# Side-chain changes in a minibinder against an Acinetobacter DNA-binding domain-containing protein

The site on this target, a DNA-binding domain-containing protein from Acinetobacter, mixes nonpolar side chains with polar and charged groups. Covering such a surface displaces water, so a binder has to fit its shape while compensating any polar group it buries.

Target sequence: MNQIQKSFQHTQQQFCNWIRHPHSDLASVYDHERMQVYRDLVFNNISSFINLVYPITRRLLLECQWQALLQDFVANSKCRSPYSNEIALEFREYYSHQAHPMFSQYPWLAELLQFEWLELYLDTLVIDQPVCVEPYQWQLKQAVWVLVYQYPVYEWTLNTQPNDIQLAPGVIMVWRDEIDQIRLERLSPLFGLLIEHLVEHGGAMQDTLYDLIVSILGDQPDDLVDNQLNELKSLLLKFDLVSISASK

The starting design is a helical minibinder of 63 residues that meets the site with helices 1 and 3.

Starting sequence: MFEELKGLLGVPDDAQSHEILARAIEEAREEFAAEGRSPEQEISDFKRLVMKKFLRGFNIANS

Folding the sequences together gives this model.
Amino acid sequence: MNQIQKSFQHTQQQFCNWIRHPHSDLASVYDHERMQVYRDLVFNNISSFINLVYPITRRLLLECQWQALLQDFVANSKCRSPYSNEIALEFREYYSHQAHPMFSQYPWLAELLQFEWLELYLDTLVIDQPVCVEPYQWQLKQAVWVLVYQYPVYEWTLNTQPNDIQLAPGVIMVWRDEIDQIRLERLSPLFGLLIEHLVEHGGAMQDTLYDLIVSILGDQPDDLVDNQLNELKSLLLKFDLVSISASK
Amino acid sequence: MFEELKGLLGVPDDAQSHEILARAIEEAREEFAAEGRSPEQEISDFKRLVMKKFLRGFNIANS
């Protein structure tokens, strides 16, 4: 990093620190009235962006609670580019490292923040087609994410009411289809593990998936294991997520 | 409402980034129109759609 870049980054860090801590030592460096206008503008822009990313979270909290989270984040998080797409991740990560009382009061809150951030991430991700050099019988055709939740946050909308929230553990897969729409499908825990294997390796031999089913379920009739494998195949082909070659 | 969204999204002050934002706004308007939706009646959903299209276009340009 050259001297000009270091100087610019240091000055921007000092400015961001003042915005976040208006009673800091740097307050005497800036004209108080002019910097108050800039401070309000920066806070409003950060808050407006976070509101776009987390609309369901905001709706489910009391407005004073939501504002308290925004104020705490802006005041106490590390200074980075306040206008990047990384702000939404920084907001979620800031709270993932804290024992904030609101997360005890709302046990679903961490999962909802993660899910709403994930939707933005997946919508904006540049997805490269995977290149798999292994000669797998089952080959994954695109990126898929397998997610586990204790609360069914993926079903919640702006119409969801706090009194309707209940513990309902679930497994889902998420992908972006050929028209770039986010798709979501509920899975059994078994299918979640099998699909995660496909994601990790890019594919699998059919015998490997058979052996995984047996290792997960224990001793089972061959017909039951074969039925699970055929159901998985039908599901993944239905959504065009795998190609399956004839075995030799 | 280009200038408002430019500030909201932290759009860099260069011609390429401005073109990406303008295209994102146009595409969002076309999508709303195709669904019979009005940006003025659903301004938050419209801004959210513009944000997604801008960020994807920006990521493609800088990948």

Every structure and outcome here is a computer prediction, and none is a measurement of binding. Each candidate makes one change to the running best, initially the starting design, and is compared with it.

## 1. R48F

R48F scores far below the running best. On binder helix 3, R48 hydrogen-bonds to the backbone of target L52 and V53 and rests against P55. With phenylalanine there, the binder cannot be placed reliably. A phenyl ring can cover proline but has no donor for backbone carbonyls, so the missing hydrogen bonds are a likely cause. R48 stays.

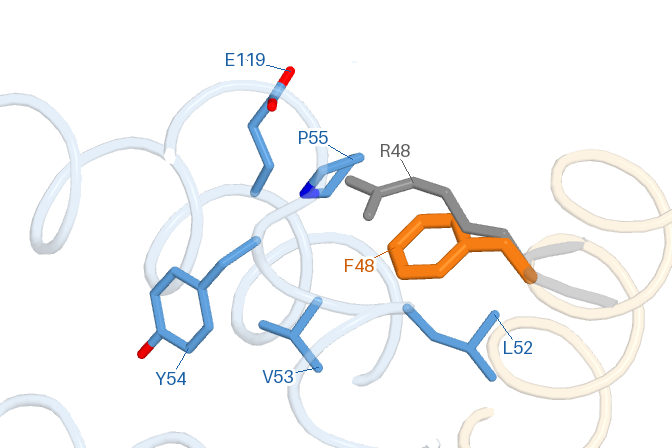
R48F laid onto the earlier pose, with the old side chain in gray, the new one in orange and target residues, including L52, V53 and P55, in blue. In every panel, a dashed line is a polar contact in that particular model; some don't hold up in repeat predictions, and the text doesn't count them.

## 2. K52Y

K52Y ranks worse than the running best. Binder K52, on helix 3, lies against target D123 and forms a salt bridge with it. The tyrosine candidate has no dependable bound arrangement to inspect, but a rigid, neutral ring is plausibly a poorer partner for a carboxylate than a flexible cation. Lysine is kept.

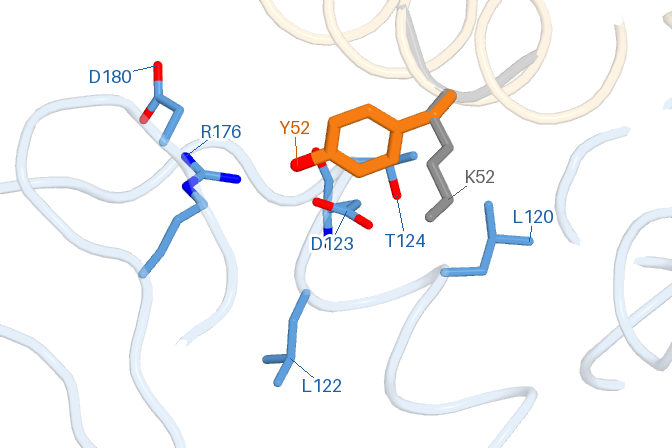
K52Y laid onto the earlier pose, near target L120, D123 and T124.

## 3. A22S

A22S leaves the ranking essentially unchanged. Neither alanine nor serine makes a persistent target contact from this position on helix 2. Elsewhere, binder R48 gains a salt bridge to target E119, while binder K47 loses its contact with target L52. These shifts may cancel or may simply matter little. The change is not carried forward.

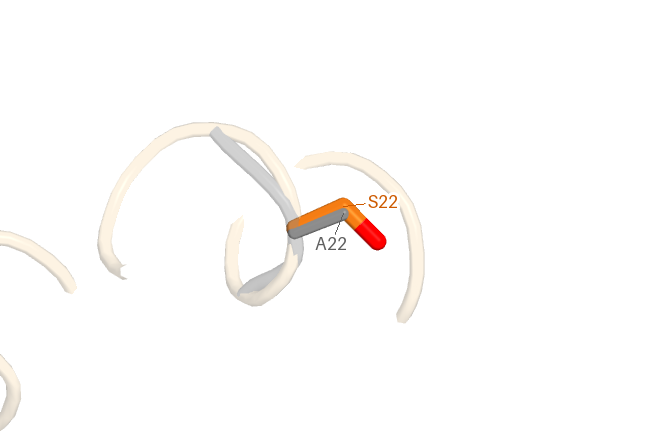
A22S with the old binder laid onto the new pose and no target residue close enough to draw.

## 4. R56N

R56N is predicted to destabilize the complex severely. From helix 3, binder R56 forms salt bridges with target D123 and D180 and hydrogen-bonds to the D123 backbone, despite lying close to the positive target R176. The asparagine candidate has no well-defined binding mode. Being short and neutral, asparagine probably gives up much more attraction than it relieves repulsion. R56 remains.

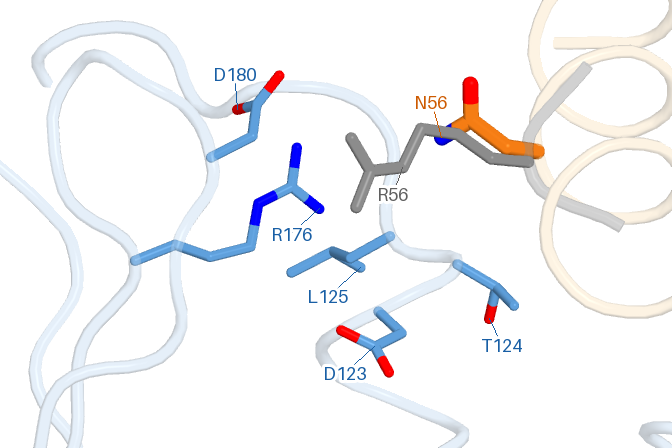
R56N beside target D123, R176 and D180.

## 5. L8I

L8I scores far above the running best and is carried forward. On helix 1, binder L8 contacts target S48, F49 and L52, whereas isoleucine keeps only S48 and F49. The contacts alone do not explain the gain. Isoleucine branches closer to the backbone, which may relieve an awkward fit of the leucine.

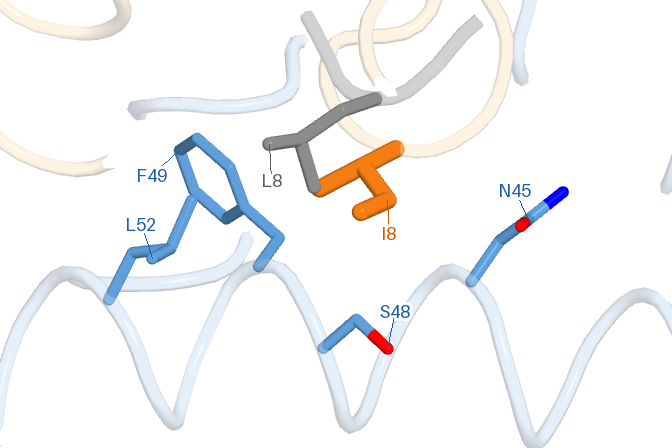
L8I with target N45, S48, F49 and L52.

## 6. F54L

With F54L, the candidate ranks far worse than the running best. Binder F54, on helix 3, has no lasting contact with the target, yet the leucine version cannot be positioned with confidence. No direct interaction accounts for this. The ring may support the binder's own fold and so hold the interface helices in place. F54 is retained.

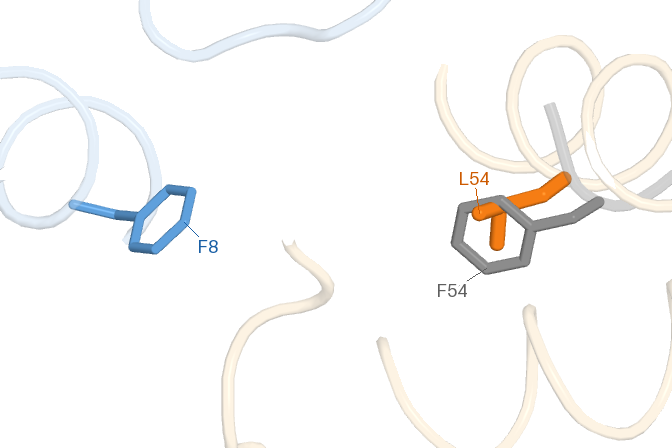
F54L shown with target F8.

## 7. M51A

M51A is expected to reduce affinity. In the running best, M51 reaches from helix 3 into a nonpolar patch formed by target F49, L52, V53 and L120. Alanine only grazes L52. A methyl group seems too short to fill the space that methionine's long, flexible chain occupies, leaving hydrophobic surface uncovered. Methionine stays.

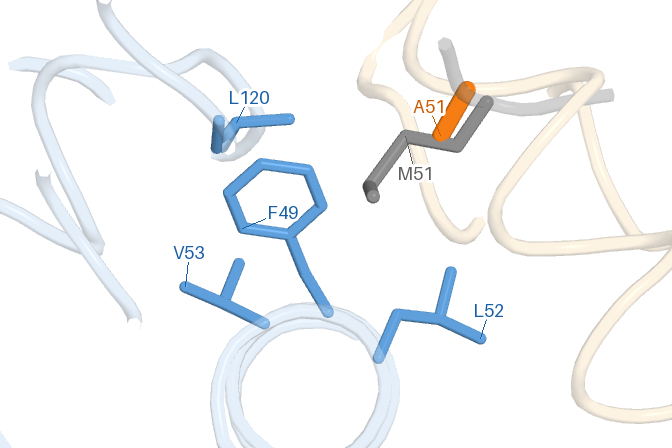
M51A facing target F49, L52, V53 and L120.

## 8. S44F

S44F is superior by the score and joins L8I in the running best. Serine at this helix 3 position only brushes target L52, while phenylalanine lies across N51, L52 and P55. Binder L55 also gains a contact with target N85. The benefit probably comes from the ring burying surface that the small, polar serine leaves open.

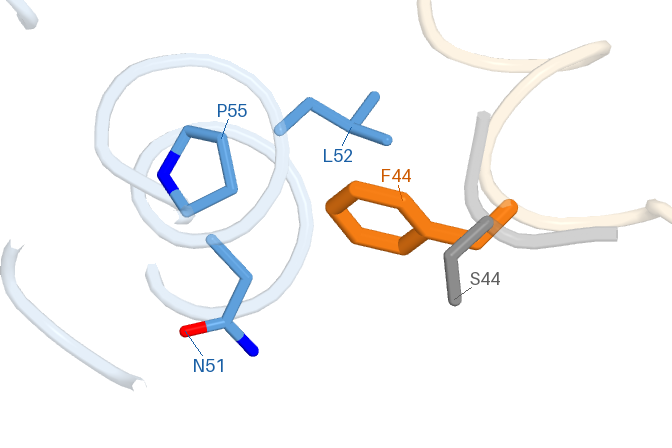
S44F next to target N51, L52 and P55.

## 9. L55E

L55E is predicted to reduce affinity sharply. Binder L55, on helix 3, sits among target F49, N85, L120 and T124. Glutamate keeps these neighbors except L120, and binder S63 loses touch with target V126. Much of the contact survives, so the likelier problem is the cost of stripping water from a carboxylate in partly nonpolar surroundings. Leucine is kept.

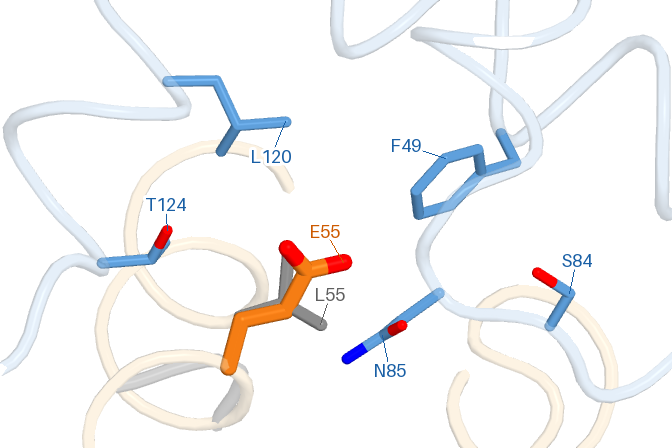
L55E among target F49, N85, L120 and T124.

## 10. K52E

The charge reversal K52E scores far below the running best. Binder K52 rests against target D123 in this background, and the glutamate candidate yields no trustworthy complex. Repulsion between carboxylates is a reasonable inference, and it fits the smaller penalty for neutral tyrosine in candidate 2. K52 again stays.

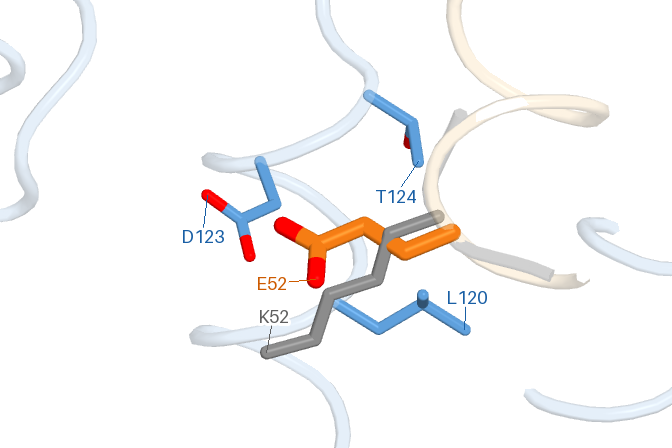
K52E laid onto the earlier pose, with target L120, D123 and T124.

## 11. I8N

I8N ranks about level with the running best. Binder I8 contacts target S48 and F49. Asparagine gives up F49 but stays against S48 and hydrogen-bonds to it, which may offset the lost nonpolar contact. Together with L8I, this suggests that local fit matters more here than hydrophobicity. Isoleucine remains in the running best.

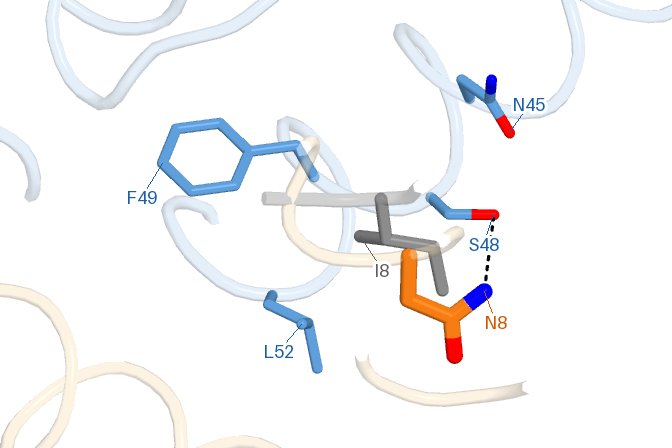
I8N near target N45, S48, F49 and L52.

## 12. L9S

By the score, L9S is far inferior to the running best. On helix 1, binder L9 leans on target F49 while its backbone hydrogen-bonds to target S84. With serine, the binder's placement becomes uncertain. Serine has the same backbone groups, which points to the loss of nonpolar bulk as the cause. The change is dropped.

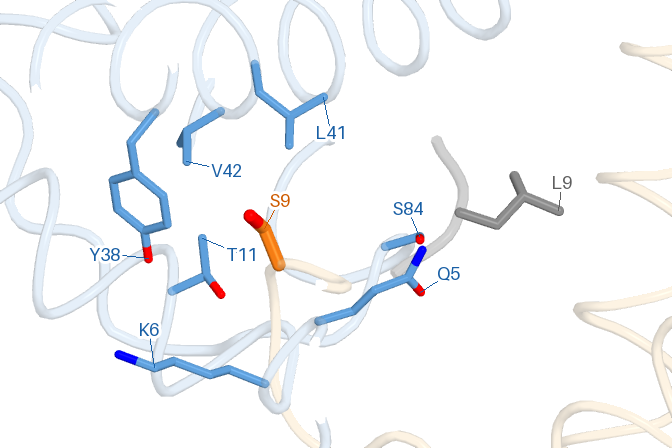
L9S laid onto the earlier pose, with target residues including Y38, L41, V42 and S84.

## 13. L9H

L9H ranks far worse than the running best. Histidine keeps leucine's contact with target F49, reaches P82 and I87, and hydrogen-bonds to the P82 backbone. However, the backbone hydrogen bond to target S84 disappears, binder I8 leaves target S48, and binder S63 leaves target V126. The polar ring may draw the binder into a less favorable seating despite its new contacts. Histidine is not adopted.

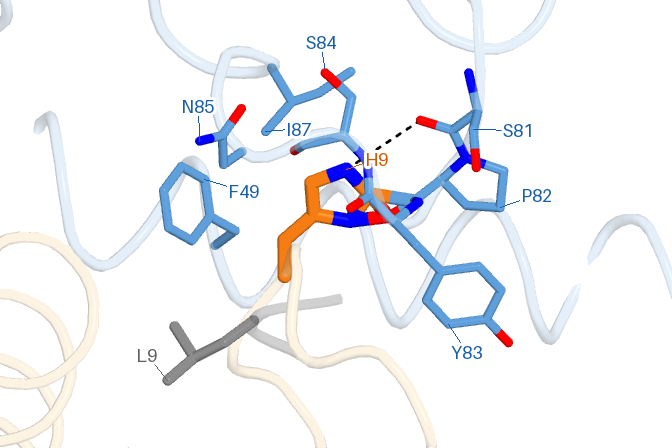
L9H alongside target F49, P82, S84 and I87.

## 14. L9F

L9F is predicted to stabilize the complex and enters the running best. Like leucine, phenylalanine meets target F49 and preserves the backbone hydrogen bond to target S84. Since the partners are unchanged, any explanation is tentative: a broader nonpolar face may fit F49 more closely. The histidine result suggests that aromatic character alone is not enough.

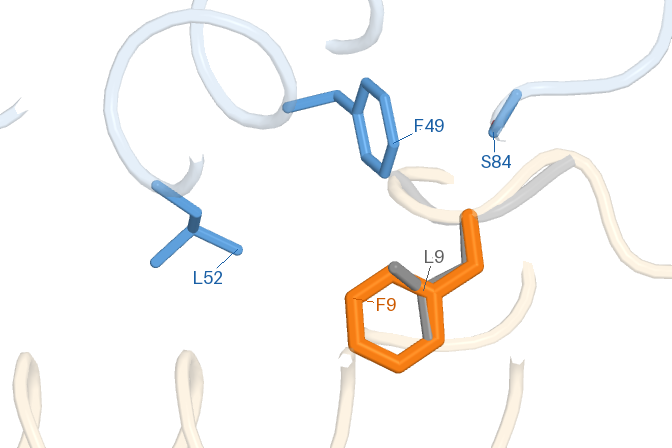
L9F with target F49, L52 and S84.

## 15. I60A

I60A makes no appreciable difference to the ranking. Near the end of binder helix 3, both isoleucine and alanine merely skim target V126, so the larger side chain probably contributes little. Binder R56 loses a contact with target T124, with no evident net cost. I60 is retained.

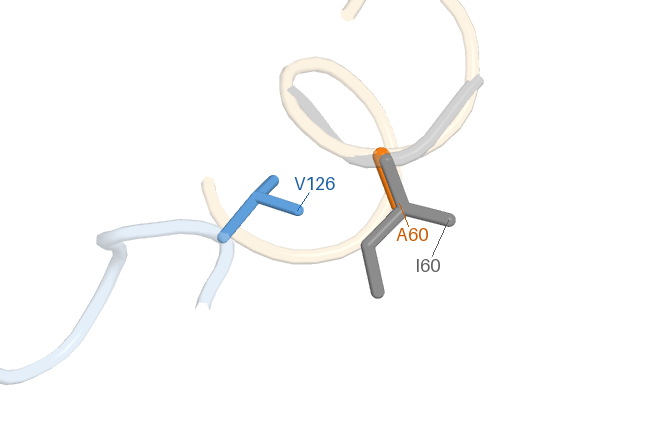
I60A beside target V126.

## The final design and what the target favors

The best design overall is candidate 14, which carries L8I, L9F and S44F. It ranks far better than the start, and its interface is predicted with confidence.

Final sequence: MFEELKGIFGVPDDAQSHEILARAIEEAREEFAAEGRSPEQEIFDFKRLVMKKFLRGFNIANS

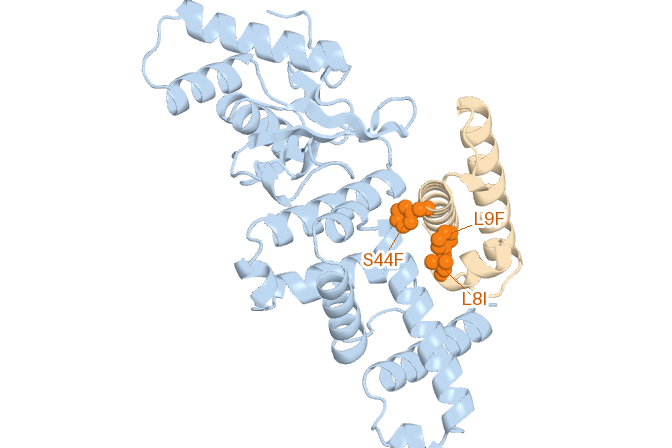
The whole final complex, with the target in pale blue, the binder in pale orange and side chains that differ from the start as orange spheres.

The predictions favor nonpolar bulk over the target surface around F49, L52 and L120. That means a long hydrophobic side chain such as methionine at binder position 51, leucine at 55 and phenylalanine at 9, with another phenylalanine at 44 extending the cover toward target P55. Binder position 8 appears to depend on fit: isoleucine is much preferred to leucine, yet asparagine does about as well as isoleucine in a later background.

Around this center, the predictions favor positive side chains: binder R48 donating hydrogen bonds to the target backbone at L52 and V53, binder K52 beside target D123, and binder R56 reaching target D123 and D180. Binder positions 22 and 60 tolerate the changes tried, whereas binder F54 seems to matter without steadily touching the target.

By these predictions, the changes to avoid are acids at binder positions 52 and 55, neutral replacements for the cations at 48, 52 and 56, smaller side chains at 51 and 54, and polar residues at 9, even one that adds a new hydrogen bond.